Mutating a minibinder against a plant cystatin domain

The target is a cystatin domain from Pentapetalae: MLCDGICGIPGGWQPITNLKDPHVVEIAEFAVTQHNKVAKENLKFESVIKGETQVVAGMNYKLVLAAKDGEAENNYEAVVWEKAWLGYRNLTSFKIVHS

The starting binder is a helical design of 70 residues: QENERELERMFREIIRLLRELGRSAAAFRFIRRHWEAFRNDMESEEERRRYYEEARALFRTAIEDLRALQ

Folding the sequences together gives this model.
Amino acid sequence: MLCDGICGIPGGWQPITNLKDPHVVEIAEFAVTQHNKVAKENLKFESVIKGETQVVAGMNYKLVLAAKDGEAENNYEAVVWEKAWLGYRNLTSFKIVHS
Amino acid sequence: QENERELERMFREIIRLLRELGRSAAAFRFIRRHWEAFRNDMESEEERRRYYEEARALFRTAIEDLRALQ
Repeated sequence: MLCDGICGIPGGWQPITNLKDPHVVEIAEFAVTQHNKVAKENLKFESVIKGETQVVAGMNYKLVLAAKDGEAENNYEAVVWEKAWLGYRNLTSFKIVHS
Repeated sequence: QENERELERMFREIIRLLRELGRSAAAFRFIRRHWEAFRNDMESEEERRRYYEEARALFRTAIEDLRALQ
């Protein structure tokens, strides 16, 4: 099985080609859940729109994802750092993106 | 070659540590995916050499982290 950007490839940020990979979706869900906890919001995750990975003593995921805020659907950019061998994840950025 | 043998030794050590510490299947999948990518997915020797350096750094970090948990 080929690495669809999930394994991290040298040269900085690499595109994720399989946006429906269960691990990618899990990272996106973690980002929304963690954001809701910190910002005291109730966003509902919908889908990953695009994403990239970067190997940095672990893996950075930079994802554009869709989530509902009440009836409104917005796009958000989330950055999550993961050390899978430790089961560790940290949401390092979460912001609404326009356009 | 010697770079591949070194990376393979590190991969085997990580797998041994993950087993000894009872880590999750997700941890194993992550490490195996990186090892398989090195072996199978690179198109050129320059790309492979660059990946080797990054993979070595990643695997070294994983070994250090896991040994600290022992």

The site includes the target's helical A84, W85 and L86, strand residues V55, M59 and K83, and nearby loops. Binder L18, F30, L58, A62 and L66 pack around target W85. Binder R23 hydrogen-bonds to the backbone of target W85 and L86, while binder R33 and D65 form salt bridges with target D21 and K83, respectively.

Every structure and effect described here is predicted, and none is measured. Each trial mutates the best binder so far, called the reference, and is compared with it. Residues belong to the binder unless marked as the target's.

Trial 1. Per the model, R23F, H34L and A62F together probably lower affinity sharply. No reliable complex emerges, so only the old contacts offer clues. Phenylalanine cannot make the side-chain hydrogen bonds of loop residue R23, leucine replaces a histidine resting on target C7, and a large ring at position 62 may crowd target W85. The starting binder remains the reference.

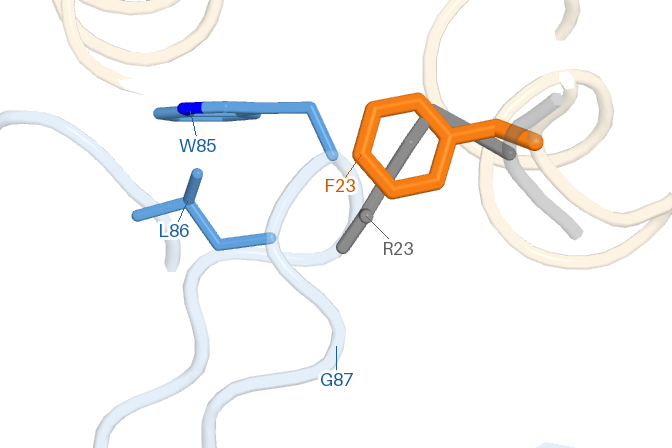
R23F superimposed near target W85, L86 and G87, with the old side chain gray, the new one orange and target residues blue. Each close-up shows one of several predicted models, with close polar atoms joined by dashes; only those that persist from model to model count as bonds in the text.

Trial 2. As a result of R23L and D41F, much of the predicted affinity is lost, and the binder's placement becomes uncertain. Leucine also gives up arginine's bonds to the target backbone, while D41 has no lasting contact to lose. Greasy side chains may suit these two loops poorly, but their effects cannot be separated.

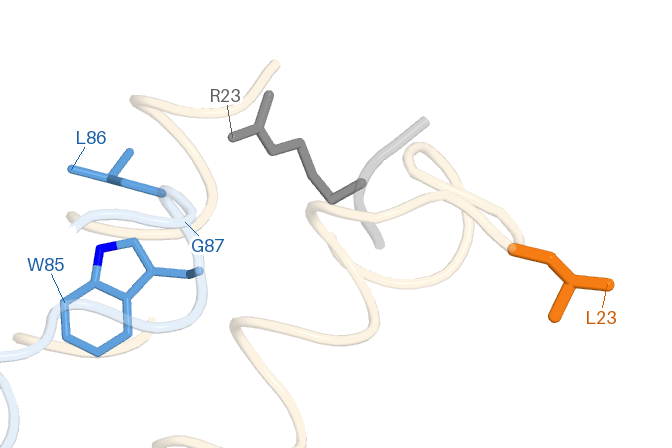
R23L superimposed near target W85, L86 and G87.

Trial 3. The A27I, F30Y, A62I variant looks like a worse binder in the prediction, which finds no dependable binding mode. In the reference, A27 grazes target A84 and W85, F30 lies on those residues and target M59, and A62 meets target W85. Two branched side chains and an added hydroxyl may overfill this largely nonpolar patch.

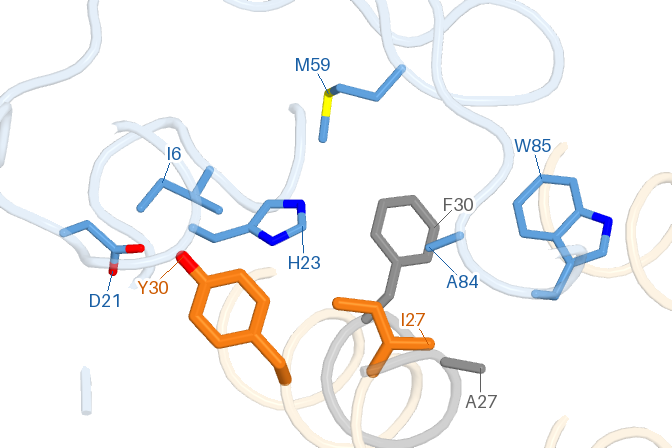
F30Y and A27I superimposed near target M59, A84 and W85.

Trial 4. Once R39K and A57L are introduced, the modelled interaction strengthens. Position 39 stays clear of the target, but L57, in the third helix, reaches target V55 where alanine made no steady contact. The binder shifts: T61 settles against target A57 and W85, and E54 trades packing on target P10 for a hydrogen bond to target Q14. The leucine–valine contact is a plausible cause, though it is not tested alone. Both mutations enter the reference.

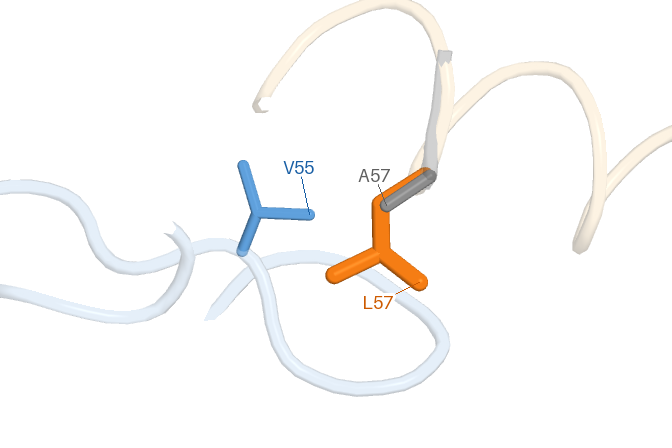
A57L beside target V55, with the two binders superimposed.

Trial 5. Per the model, I14T, A55S and T61S probably leave affinity about the same. Positions 14 and 55 stay off the interface, and serine keeps threonine's packing on target A57 and W85. As the binder shifts, R29 gains a salt bridge to target E82 and R33 loses its bridge to target D21, changes that may offset each other. The reference is unchanged.

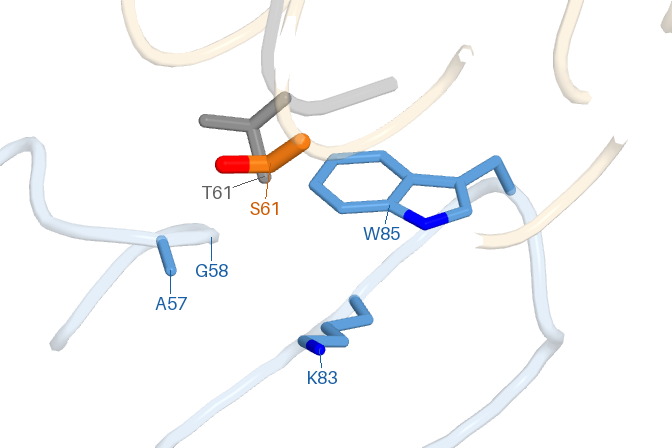
T61S with target A57, G58, K83 and W85.

Trial 6. With H34R and T61S, predicted affinity falls steeply. Where H34 only brushed target M59, arginine packs on it and hydrogen-bonds to target T53. However, the binder moves, S61 keeps only faint contacts, and F30 leaves target A84 and W85 for target D21 and V24. The new hydrogen bond appears to be poor compensation for displacing that ring.

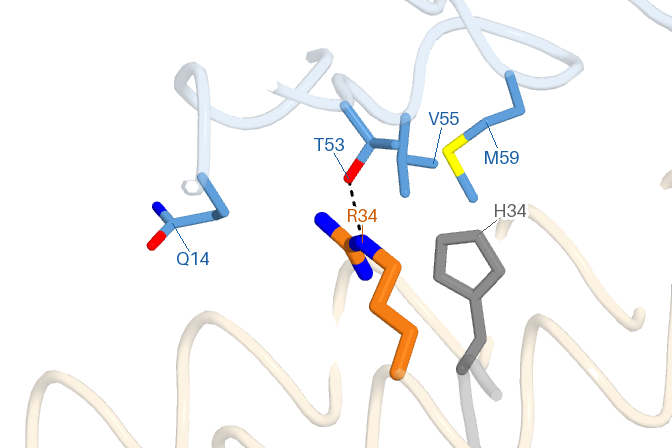
H34R near target T53, V55 and M59, with the two binders superimposed.

Trial 7. The R33Q, E47F, E53I, E54K variant is predicted to be a far worse binder than the reference. Q33 exchanges the salt bridge with target D21 for contacts with target M59 and Y61. F47 reaches target I9, K54 leaves target Q14 and V55 for target P10 and G11, and position 53 stays out of contact. These additions may not repay what the shifted binder loses: F30 on target A84, L57 on target V55 and T61 on target W85.

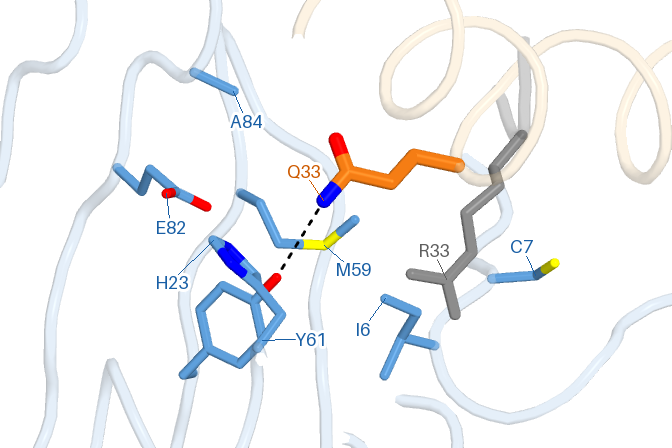
R33Q near target H23, M59 and Y61, with the two binders superimposed.

Trial 8. Once L18M and Y52L are introduced, the computed interaction weakens greatly. Methionine in the first helix packs on target W85 as leucine did, and neither residue at position 52 holds a target contact. Yet the binder shifts and F30 again leaves target A84 and W85. The contacts at the mutated positions do not explain this rearrangement.

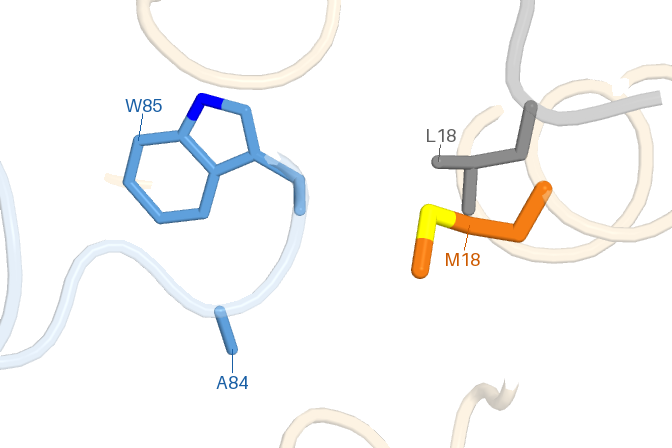
L18M beside target A84 and W85.

Trial 9. Per the model, R23G, H34R and T61S probably boost affinity. Glycine abandons the bonds to the backbone of target W85 and L86, R34 only skims target V55 and M59, and S61 stays on target A57 and W85. This variant differs from that of trial 6 by R23G alone, so glycine makes the difference in this background. Its backbone freedom, which phenylalanine and leucine lack, may let the loop relax while F30 stays seated. All three mutations are carried forward.

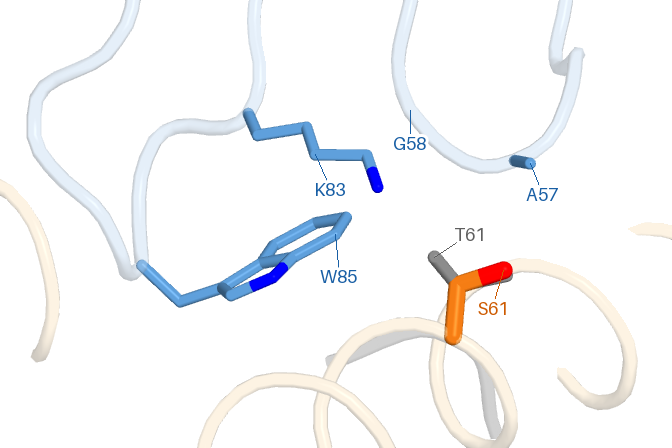
T61S among target A57, G58, K83 and W85.

Trial 10. As a result of R34P, E54W, L57Q and L58F, expected affinity drops heavily, and no trustworthy complex forms. Proline can disrupt the second helix, and glutamine makes position 57 polar where leucine touched target I6. Large rings replace E54 and L58, which both lie on target V55, and may not fit there. Any of these could contribute.

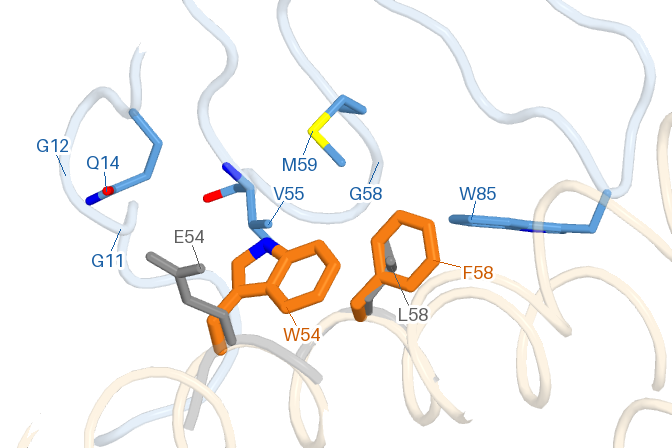
L58F and E54W superimposed near target Q14, V55, G58 and W85.

Trial 11. The E54R, L57M variant looks neither better nor worse than the reference in the model. Position 54 moves from target V55 to target Q14, while R50 loses its hold on that glutamine. M57 packs on target V55, where leucine had been on target I6. Long, flexible side chains seem able to swap partners here at little net cost. The reference stays.

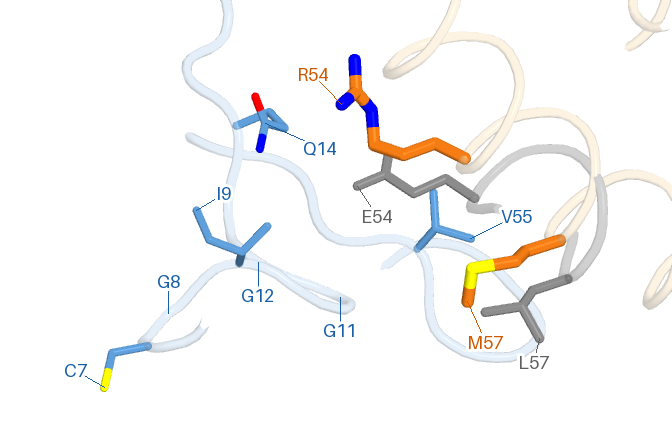
E54R and L57M near target I9, Q14 and V55.

Trial 12. Once A27G, F30R, R33A and D65S are introduced, the predicted interaction weakens severely and has no well-defined geometry. A charge replaces the ring on target M59, A84 and W85, and glycine removes the methyl group of A27 from target W85. The side chains that bridged to target D21 and K83 also go. With so much removed together, no single loss can be blamed.

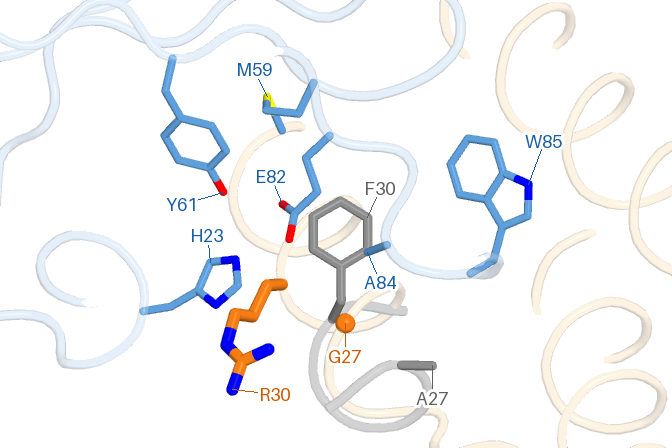
F30R and A27G superimposed near target M59, A84 and W85.

Trial 13. Per the model, L18I, A27V, R50W and E54L probably reduce affinity by a wide margin. The complex is too uncertain to read. R50W replaces the arginine that hydrogen-bonded to target Q14, and E54L removes a charge beside target V55. Isoleucine and valine branch close to the backbone, which may suit these helical positions near target W85 poorly.

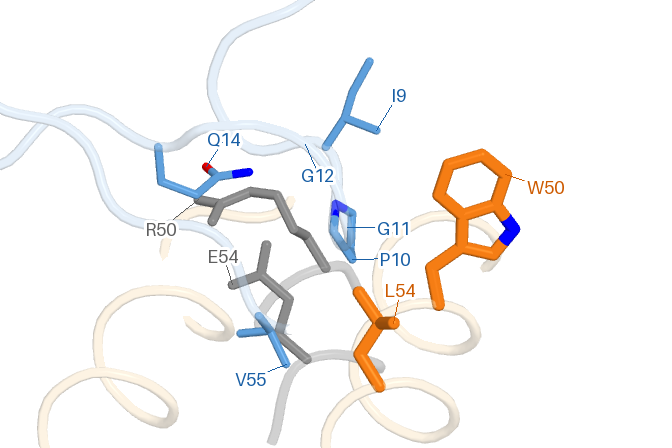
E54L and R50W superimposed near target P10, Q14 and V55.

Trial 14. With R34H, E54Q and S61E, a great deal of computed affinity is lost. E61 keeps serine's contacts with target A57 and W85 and even adds a salt bridge to target K83. H34 only grazes target M59, Q54 loosens on target V55, and R50 loses its hydrogen bond to target Q14. These modest changes do not clearly explain the drop, though a charge partly buried near D65 could be costly.

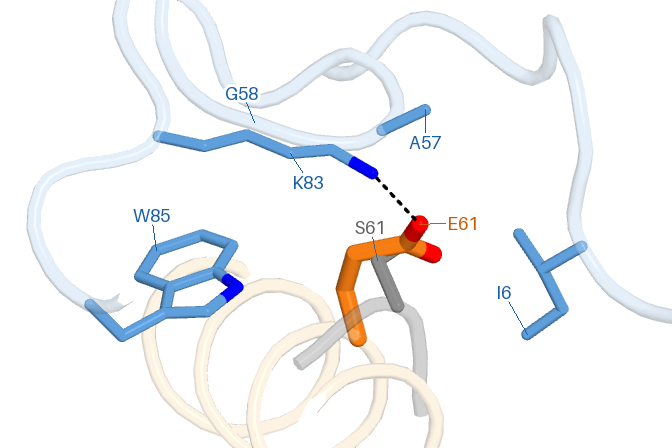
S61E with target A57, K83 and W85.

Trial 15. The R56V, L58F, S61L, L66A variant looks much worse than the reference, and the model cannot place it with confidence. R56 had only a marginal contact with target I6. The other mutations reshape the third helix against target W85, adding bulk at positions 58 and 61 and removing it at 66. That may crowd one side of the tryptophan and uncover another.

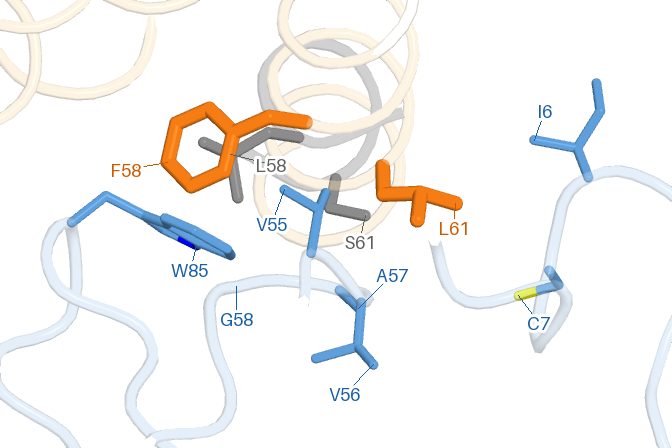
L58F and S61L superimposed near target V55, A57, G58 and W85.

Trial 16. Once L18I, F30W and D65N are introduced, the modelled interaction weakens substantially. I18, like leucine, hardly reaches target W85. W30 keeps target A84 and W85 but loses target M59. N65 still hydrogen-bonds to target W85, but without a charge it cannot form the salt bridge to target K83. R50 also leaves target Q14, and these losses may add up.

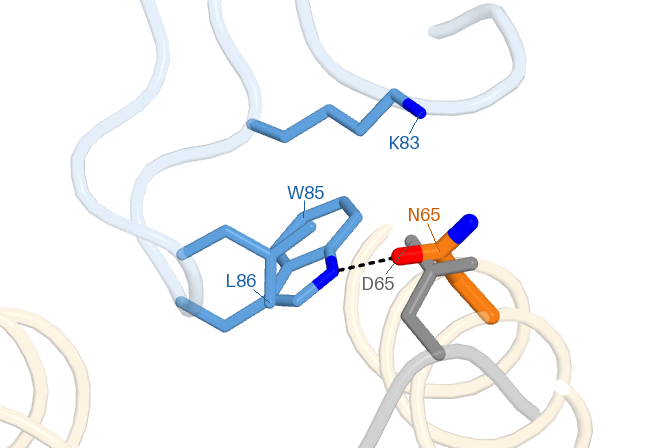
D65N with target K83, W85 and L86.

Trial 17. Per the model, I14T, L18M, D41E and E53R probably raise affinity. Only position 18 holds a target contact: methionine packs on target W85, which leucine only brushed. L57 gains target G8 and V56, while A27 leaves target W85 and R50 loses its hydrogen bond to target Q14. Methionine's reach may help, but L18M also appears in trial 8, so its value may depend on the surrounding sequence. All four mutations join the reference.

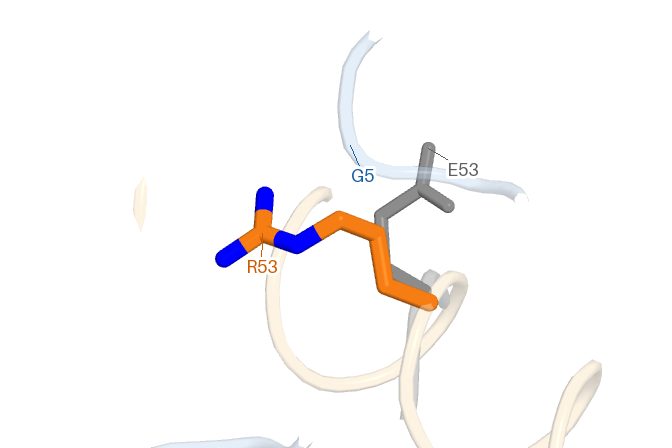
E53R with target G5.

Trial 18. As a result of W35F, M42I and Y52L, predicted affinity is essentially neither gained nor lost. None of these positions keeps a target contact before or after, and all stay hydrophobic. Y52L, also present in trial 8, is tolerated in this setting. The mutations are not kept.

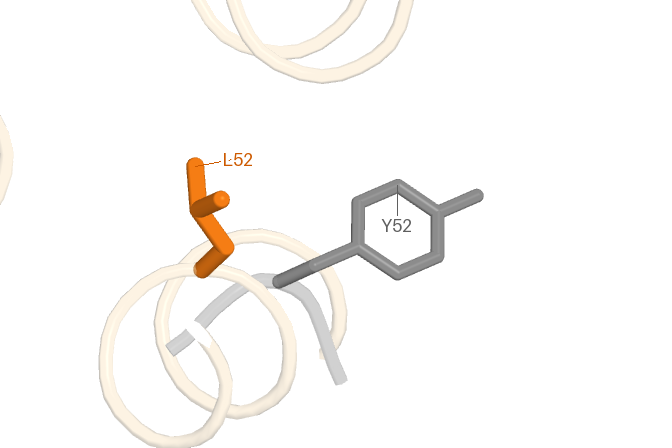
Y52L, with no target residue close enough to be drawn.

The best design comes from trial 17 and carries I14T, L18M, R23G, H34R, R39K, D41E, E53R, A57L and T61S. It is predicted to bind far better than the start, with a confidently modelled interface.

Its sequence is: QENERELERMFRETIRLMRELGGSAAAFRFIRRRWEAFKNEMESEEERRRYYREARLLFRSAIEDLRALQ

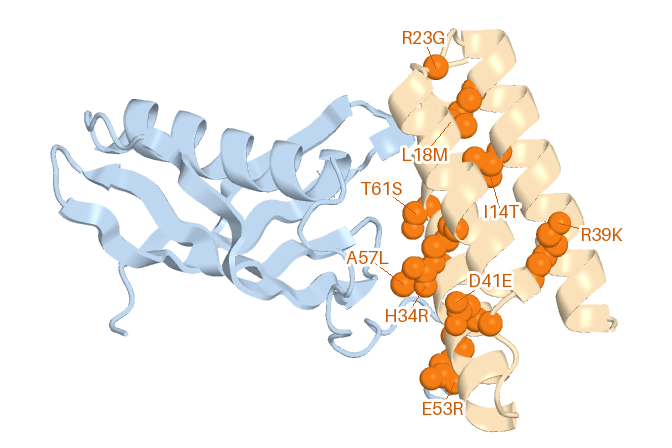
The final complex, with the target pale blue, the binder pale orange and side chains that differ from the start as orange spheres.

The predictions favor a close, mostly nonpolar enclosure for target W85, built from M18, F30, L58 and L66 with small residues at 61 and 62. F30 also covers target M59 and A84. A flexible hydrophobic side chain at 57, leucine or perhaps methionine, extends the interface over target V55, supported by E54 and L58. At the edges, the model favors an acid at 65 for target K83 and W85. It retains R33 against target D21 and R50 against target Q14, although these contacts seem less essential. In the loop, glycine at 23 is preferred to arginine, at least alongside R34 and S61.

The predictions argue against replacing F30, enlarging positions 27, 58, 61 or 62, removing the charge at 65, or putting large hydrophobic residues at 23. Each warning rests on combined mutations and is therefore tentative. New hydrogen bonds or salt bridges appear to be worth little when the packing around target W85 is disturbed.